Designing a minibinder against a Lactonifactor MarR-family regulator

The target is a MarR-family DNA-binding transcriptional regulator from Lactonifactor.

Target sequence: MEEQDTLDNNLQRMLLRISHLYFTKIYQQMDGIGIHPGQIPIIKLLGYKGELSQKEISQSLHIKPPTVAVSIKRLEKSGLIERKPDARDQRVTRVSLTEKGYHIYRTAMKQIQNNEKILFQGFTESEKCLFARFFKQIEENLERLPVDDTIKTDFMCGKE

Starting binder sequence: MTLEEFKKLSPDEKEDVLEDMFKENKSLVKKVEKDKDSEDLENSLMSLQMKMQIFMRAQYGSNQ

Predicted starting complex, target first:
Amino acid sequence: MEEQDTLDNNLQRMLLRISHLYFTKIYQQMDGIGIHPGQIPIIKLLGYKGELSQKEISQSLHIKPPTVAVSIKRLEKSGLIERKPDARDQRVTRVSLTEKGYHIYRTAMKQIQNNEKILFQGFTESEKCLFARFFKQIEENLERLPVDDTIKTDFMCGKE
Amino acid sequence: MTLEEFKKLSPDEKEDVLEDMFKENKSLVKKVEKDKDSEDLENSLMSLQMKMQIFMRAQYGSNQ
């Protein structure tokens, strides 16, 4: 058995374990905040910009308008945002964070910043630079992986 | 549910599915914490999280 083959297989398992643990922790943090990760970009954008139309949100984040509309409606039901017609054109919906929404935004931003500090404890700056180079190369290599494009290739559902 | 089936859902139905998956993730994490040596539970959690990532990208994904 070649030592190289064993190491490469171990590195793939490590990548999967790191990804798994990362999402486990992130999802637990977001659950405690009361939003799911897909909604973070909208909350972040509103926290930074203040008030926007739904069209502006869709264009800024490159998210389909119906998806934005549904997400905004659910965030409103949760009390995190408010919607109102534009004063000059009532066909336009204006969206802004509520006071509760701003609290969630600030909590989420603090958690993201803390996570970065903790994740990279124990590394020097030169090690972080190497890490960025290695991750970029792995990302490029992943994009070149061959994929069978049959409509039945959802491998997670194939394990049922 | 497959990705193809998910993609055919309305945006509102997709959000329902995502919320249910998030709840399932919370429950499964607790089970894994109680039985840290179960490979079956760990694999189930990993599969769920991969599916959640794929479905979230299908619903929200262009600026990840």

All structures here are computed models of binder and target together, and every binding outcome is a prediction rather than a measurement.

Round 1. What does D12->E/F22->Y/F55->M do to the starting binder? In helix 2, D12 meets target V70 and R74, and F22 rests against target Y27, H36 and P37; F55 in helix 3 has no steady contact. Result: The set is predicted to weaken binding and is dropped. E12 keeps its bonds to R74 but leaves V70, Y22 leaves Y27, and M55 stays clear of the target. Poorer packing may be the cause.

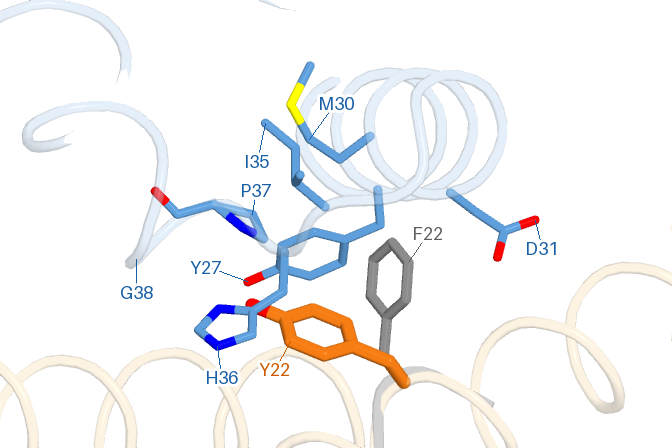
F22->Y near target Y27, H36 and P37, with the old side chain gray, the new one orange and target residues blue. Here and below, any dashes link polar atoms that lie close in one sampled model; only those that persist from model to model count as bonds in the text.

Round 2. How does E42->Y/L45->S/Q59->H in helix 3 fare? E42 and L45 only graze target H20, L45 also brushes T24, and Q59 lies against target T67 with a backbone hydrogen bond. Result: This variant is predicted to bind more tightly and becomes the best design so far. Y42 and S45 both settle against H20, with S45 hydrogen-bonding to it, while H59 preserves the T67 contacts. Fuller engagement of the H20 ring probably helps, though no replacement is tested alone.

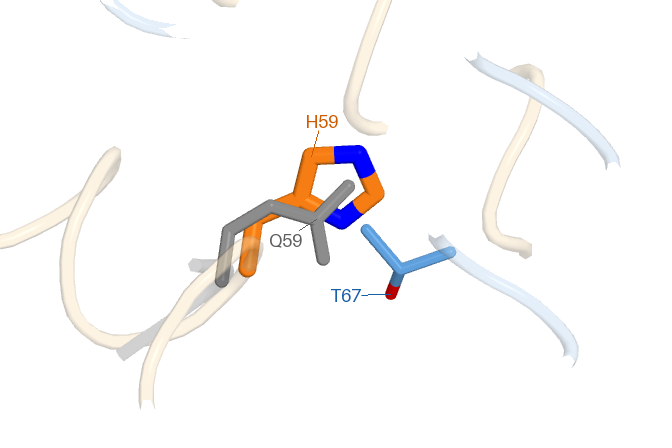
Q59->H beside target T67.

Round 3. What follows from E15->Q/K26->I in helix 2? E15 hydrogen-bonds to target H36 and touches V70 and R74, while K26 forms a salt bridge with target D31. Result: The pair is predicted to boost binding and is carried forward. Q15 loses the H36 bond, but binder L18 gains one through its backbone. I26 lies against target Y27, Q28 and D31, suggesting that nonpolar packing can be worth more here than a salt bridge.

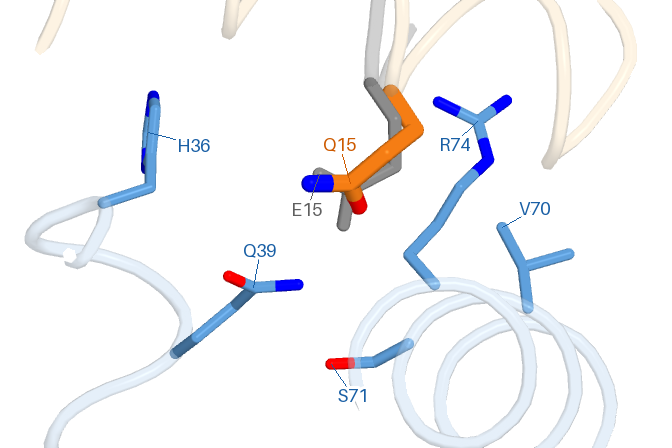
E15->Q among target H36, V70 and R74.

Round 4. Does F22->Y/N43->D/Q64->K change the picture? F22 now sits among target Y27, M30, D31, H36 and P37, whereas N43 in helix 3 and the terminal Q64 have no lasting contacts. Result: It is computed to be strongly unfavorable and is discarded. Y22 hydrogen-bonds to the target backbone at Y27 and D31 but loses M30; D43 and K64 remain unengaged. The hydroxyl may fit this pocket poorly, although the altered charges could also matter.

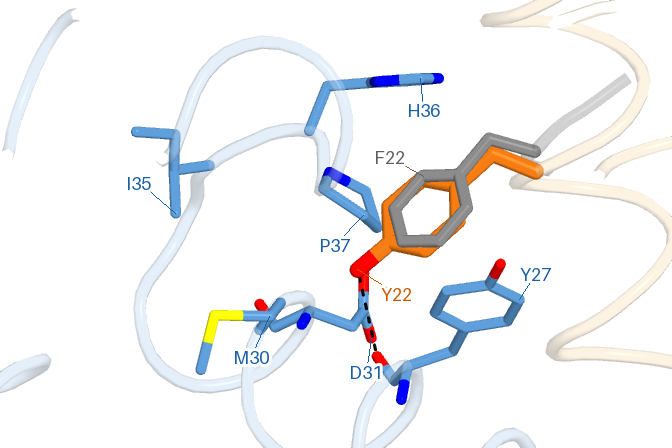
F22->Y with target Y27, M30, D31, H36 and P37.

Round 5. What about P11->A/E39->Q? P11 in helix 2 touches target P66 and V70, and E39 in helix 3 makes no steady contact. Result: Predicted binding is essentially unchanged, so the round 3 design stays. A11 reaches the same residues and Q39 is still free, suggesting that a small nonpolar side chain suffices at 11.

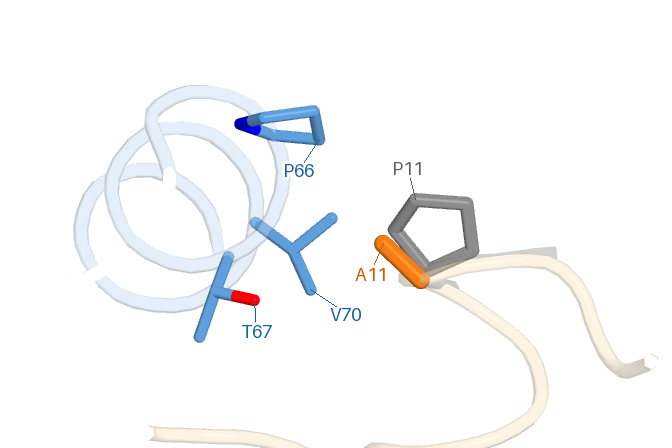
P11->A next to target P66 and V70.

Round 6. How does the binder respond to F22->D/Q53->E? F22 fills the pocket between target Y27 and P37, and Q53 in helix 3 hydrogen-bonds to Y27. Result: These replacements are predicted to diminish binding and are not kept. E53 retains the bond and touches target F23, but D22 holds only H36 and sits near the like charge of target D31. Lost ring packing and repulsion are plausible causes.

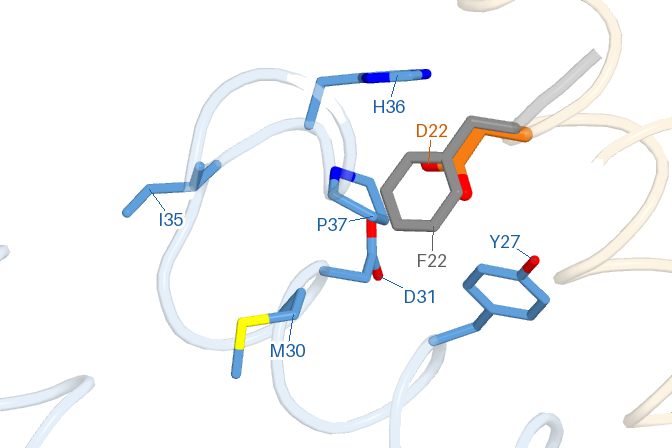
F22->D near target Y27, D31 and H36.

Round 7. What happens with F22->R/Y60->V? F22 occupies its pocket, while Y60 in helix 3 covers target G38, I63 and T67. Result: The variant is predicted to bind far more weakly and is set aside. It has no reliable modeled placement, so its contacts are unknown. Removing aromatic rings from two separate patches may leave too little to anchor it.

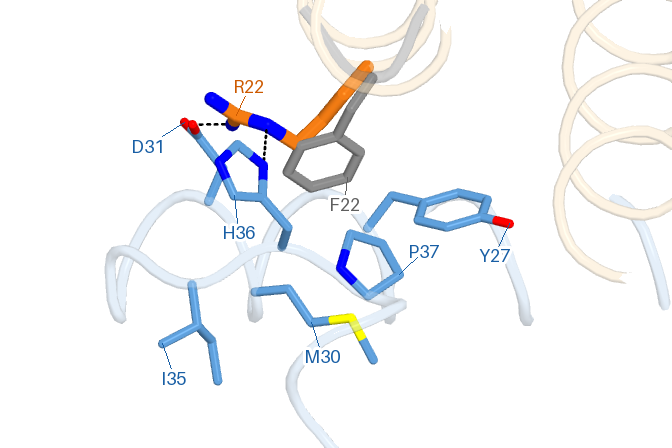
F22->R with target Y27, M30, D31, H36 and P37.

Round 8. Where does N25->I/V29->A/M56->R lead? In helix 2, N25 skims target Y27 and V29 touches target T24 and Q28; in helix 3, M56 meets target H36 and P37. Result: The combination is computed to be unfavorable and is dropped. I25 gains packing against Y27, but A29 loses T24, R56 loses H36, and binder Q53 no longer bonds to Y27. Shrinking 29 or placing a charge beside P37 could be responsible.

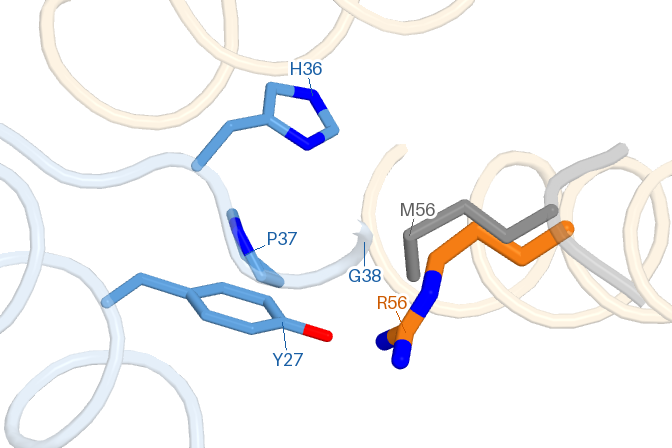
M56->R near target Y27, H36 and P37.

Round 9. What is the effect of D16->W/Y42->L? D16 in helix 2 makes a salt bridge with target R74, and Y42 lies against target R17 and H20. Result: The pair is predicted to weaken binding, leaving the round 3 design in place. W16 finds no steady partner, binder D12 also lets go of R74, and L42 reaches only H20. Both the lost charge pairing and the smaller side chain at 42 may contribute.

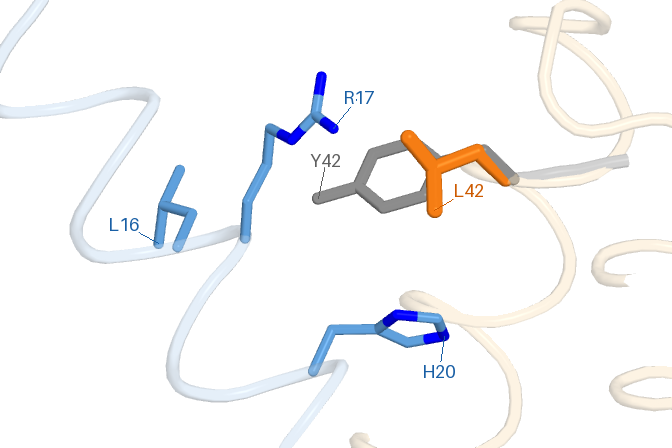
Y42->L beside target L16, R17 and H20.

Round 10. How does D12->L/V29->I in helix 2 compare? D12 touches target V70 and holds R74 by a salt bridge and a backbone hydrogen bond; V29 meets target T24 and Q28. Result: The change is predicted to strengthen binding, giving a new best design so far. L12 only brushes V70 and R74, while I29 keeps its partners. Elsewhere, binder N25, M46 and M52 gain contact with target Y27, H20 and P37, respectively. The larger I29 may improve the fit, and the D12 salt bridge appears dispensable.

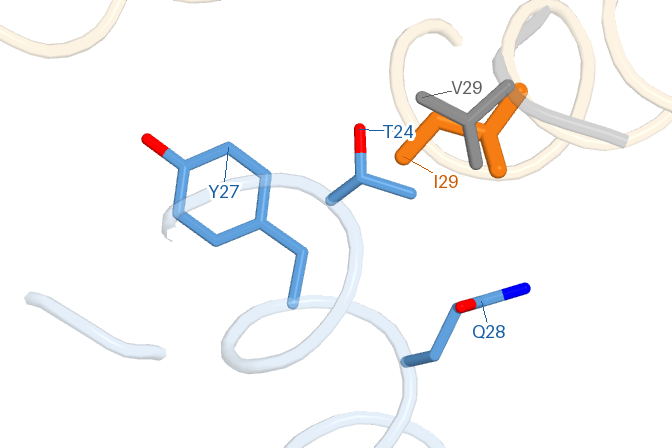
V29->I with target T24, Y27 and Q28.

Round 11. Does L12->I/E33->Q make a difference? L12 lightly contacts target V70 and R74, and E33, further along helix 2, hydrogen-bonds to target Q28. Result: Binding is predicted to stay about level, and the pair is not adopted. I12 rests against V70 and Q33 keeps the Q28 bond, which apparently needs no charge.

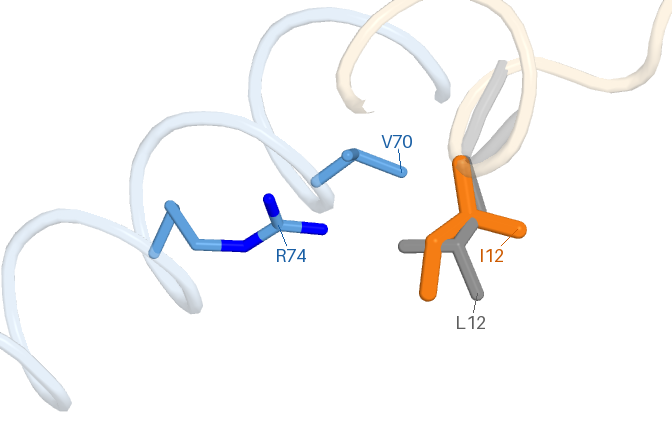
L12->I near target V70 and R74.

Round 12. What comes of Q49->W/M56->Y in helix 3? Q49 touches target H20 and hydrogen-bonds to T24, while M56 lies against target P37. Result: Binding is predicted to diminish sharply, and both are discarded. W49 trades H20 and T24 for F23 and Y27, Y56 stays on P37, and binder F22 loses target M30. The bulky rings may push neighboring side chains out of place.

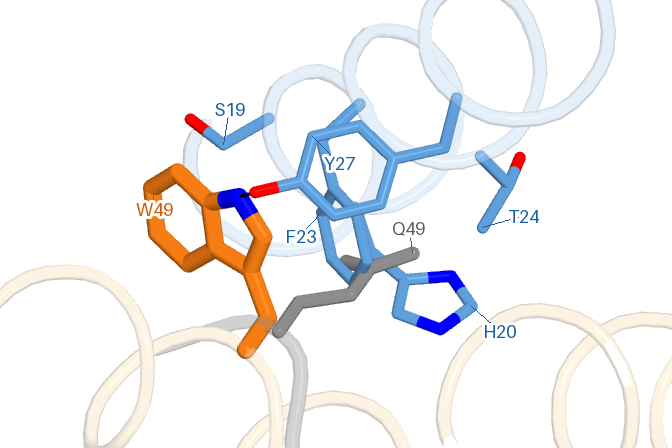
Q49->W among target H20, F23, T24 and Y27.

Round 13. And F22->I/K51->Y? F22 spans the pocket from target Y27 to P37, and K51 in helix 3 touches target M156. Result: This variant is predicted to bind much more weakly and is dropped. The model cannot place it with confidence. Branched isoleucine may be a poor substitute for a flat ring, though Y51 could share the blame.

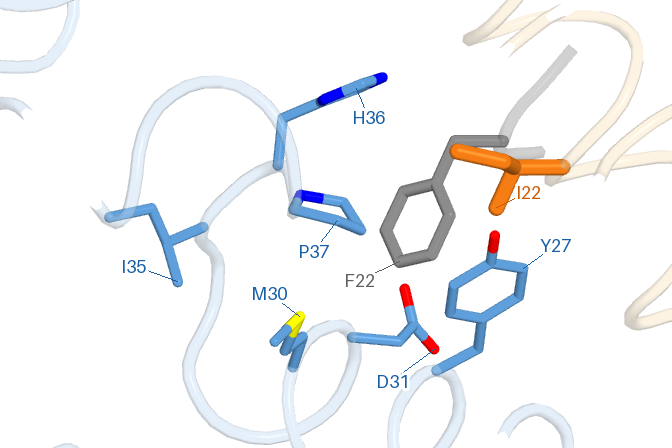
F22->I laid onto the earlier design's pose, near target Y27, M30, H36 and P37.

Round 14. How about P11->A/N63->Q? P11 now touches target P66, and N63 in the binder's tail just reaches target K64. Result: The computed effect is about neutral, so the round 10 design stays. A11 meets P66 and V70, and Q63 grazes target I63. Position 11 again seems to tolerate alanine.

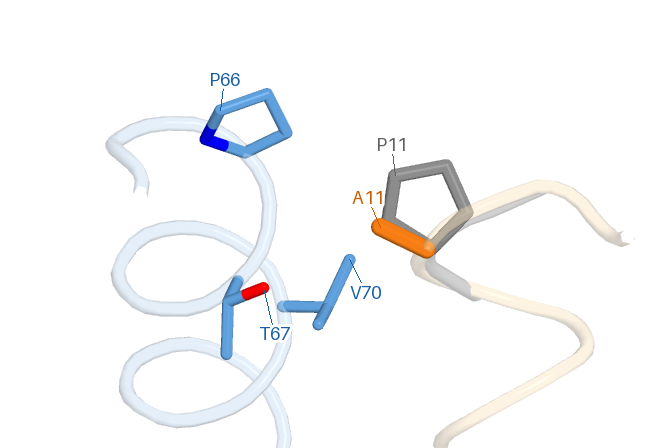
P11->A with target P66, T67 and V70.

Round 15. What does I54->L/N63->H bring? I54 in helix 3 has no stable contact, and N63 brushes target K64. Result: No clear change in binding is predicted, and neither is retained. L54 remains unengaged. H63 settles against target I63, but binder S62 loses its backbone bond to target H62, so the changes may offset each other.

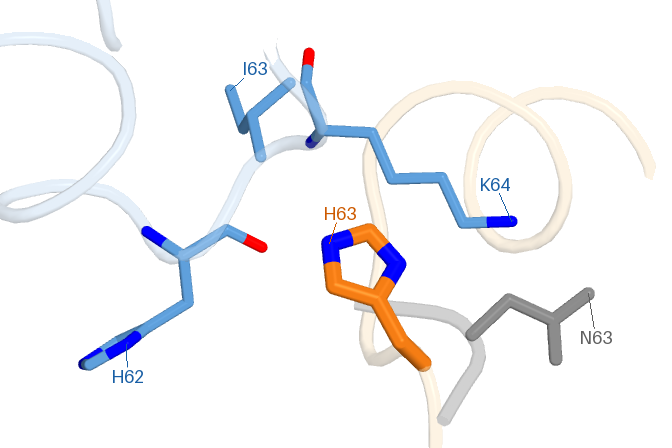
N63->H beside target H62, I63 and K64.

Round 16. What happens under E19->Q/F22->Y in helix 2? E19 touches target H36 and forms a salt bridge with R74, while F22 sits in its pocket. Result: The pair is computed to be unfavorable and is left behind. Q19 makes only glancing contact with H36 and R74, and Y22 again swaps M30 for bonds to the target backbone. Those bonds apparently cannot repay the lost packing and charge pairing.

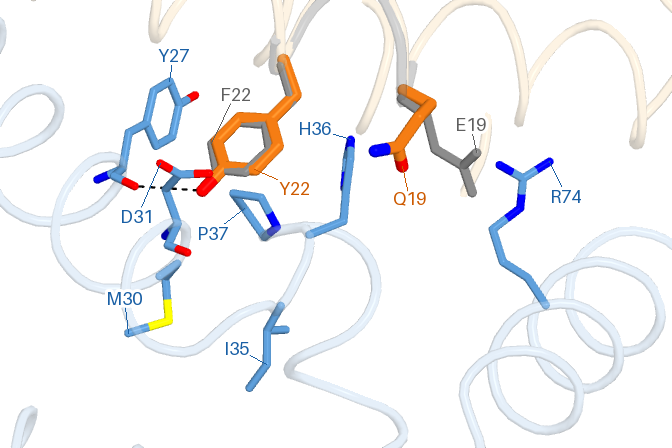
F22->Y and E19->Q near target Y27, M30, D31, H36 and R74.

Round 17. How does L3->I/F22->D turn out? L3 in helix 1 has no steady contact, whereas F22 meets target Y27, M30, D31, H36 and P37. Result: It is predicted to weaken binding and is not kept. D22 retains only H36, and binder M46, Q49 and M52 lose packing too. Since I3 also stays off the target, the missing ring is the likelier cause.

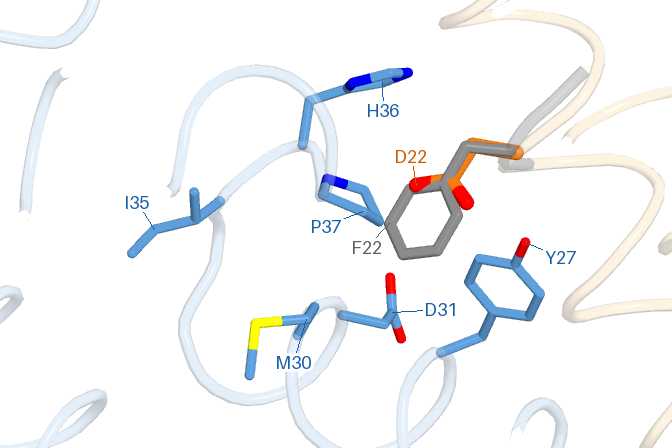
F22->D among target Y27, M30, D31, H36 and P37.

Round 18. What does E19->L/M56->E/Y60->V do? E19 pairs with target R74, M56 touches target P37, and Y60 covers target G38, I63 and T67. Result: A large loss of binding is predicted, and the set is dropped. No dependable arrangement of the complex emerges. Removing a salt bridge, charging a nonpolar contact and shrinking a ring could each play a part.

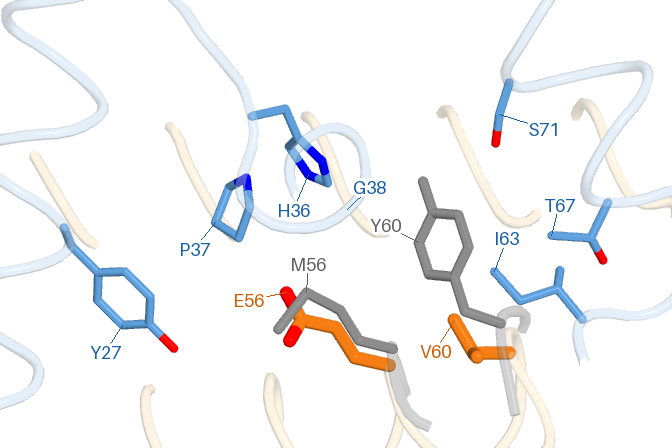
Y60->V and M56->E near target P37, G38, I63 and T67.

Round 19. What follows from E19->Q/M52->V/S62->W? E19 pairs with target R74, M52 in helix 3 lies against target Y27 and P37, and S62 in the tail bonds to target H62, backbone to backbone. Result: The trio is computed to be highly unfavorable and is discarded. Q19 holds R74 by a hydrogen bond instead of a salt bridge, V52 only skims Y27, and W62 moves to target G38, P41 and I63. Binder L18 and F22 also lose contacts, suggesting a disturbed central fit.

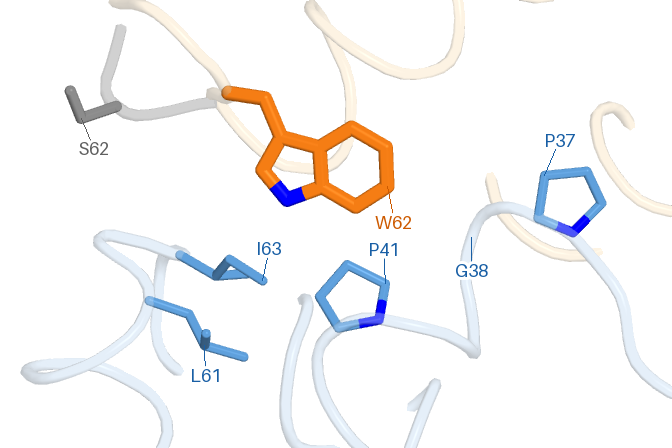
S62->W, with the old binder laid onto the new pose, near target G38, P41 and I63.

The best design overall comes from round 10 and carries D12->L/E15->Q/K26->I/V29->I/E42->Y/L45->S/Q59->H. It is predicted to bind far more tightly than the start, with a confidently modeled interface.

Final binder sequence: MTLEEFKKLSPLEKQDVLEDMFKENISLIKKVEKDKDSEDLYNSSMSLQMKMQIFMRAHYGSNQ

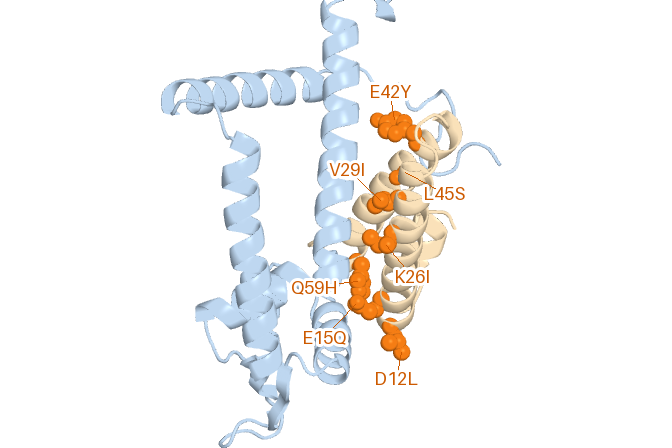
The whole final complex, with the target pale blue, the binder pale orange and side chains that differ from the start as orange spheres.

What does this target want from a binder? The predictions favor phenylalanine at binder position 22, amid target Y27, M30, D31, H36 and P37; every variant replacing it fares worse, though each carries other changes. Around it they favor isoleucines at 26 and 29 along the target's T24 to D31 stretch, and flexible methionines at 52 and 56 against P37. Binder Y42, S45, M46 and Q49 combine packing and hydrogen bonds around target H20 and T24, while H59 and the aromatic Y60 cover the T67 patch. Acids at 16 and 19 suit target R74, but 12 and 15 can be neutral. Binder positions 11, 33, 39, 54 and 63 tolerate the modest changes tried.

Judging from combined replacements, the predictions argue against charge, a hydroxyl or a branched side chain at 22, charge at 56, added bulk at 49, 56 or 62, and smaller side chains at 29, 42, 52 or 60.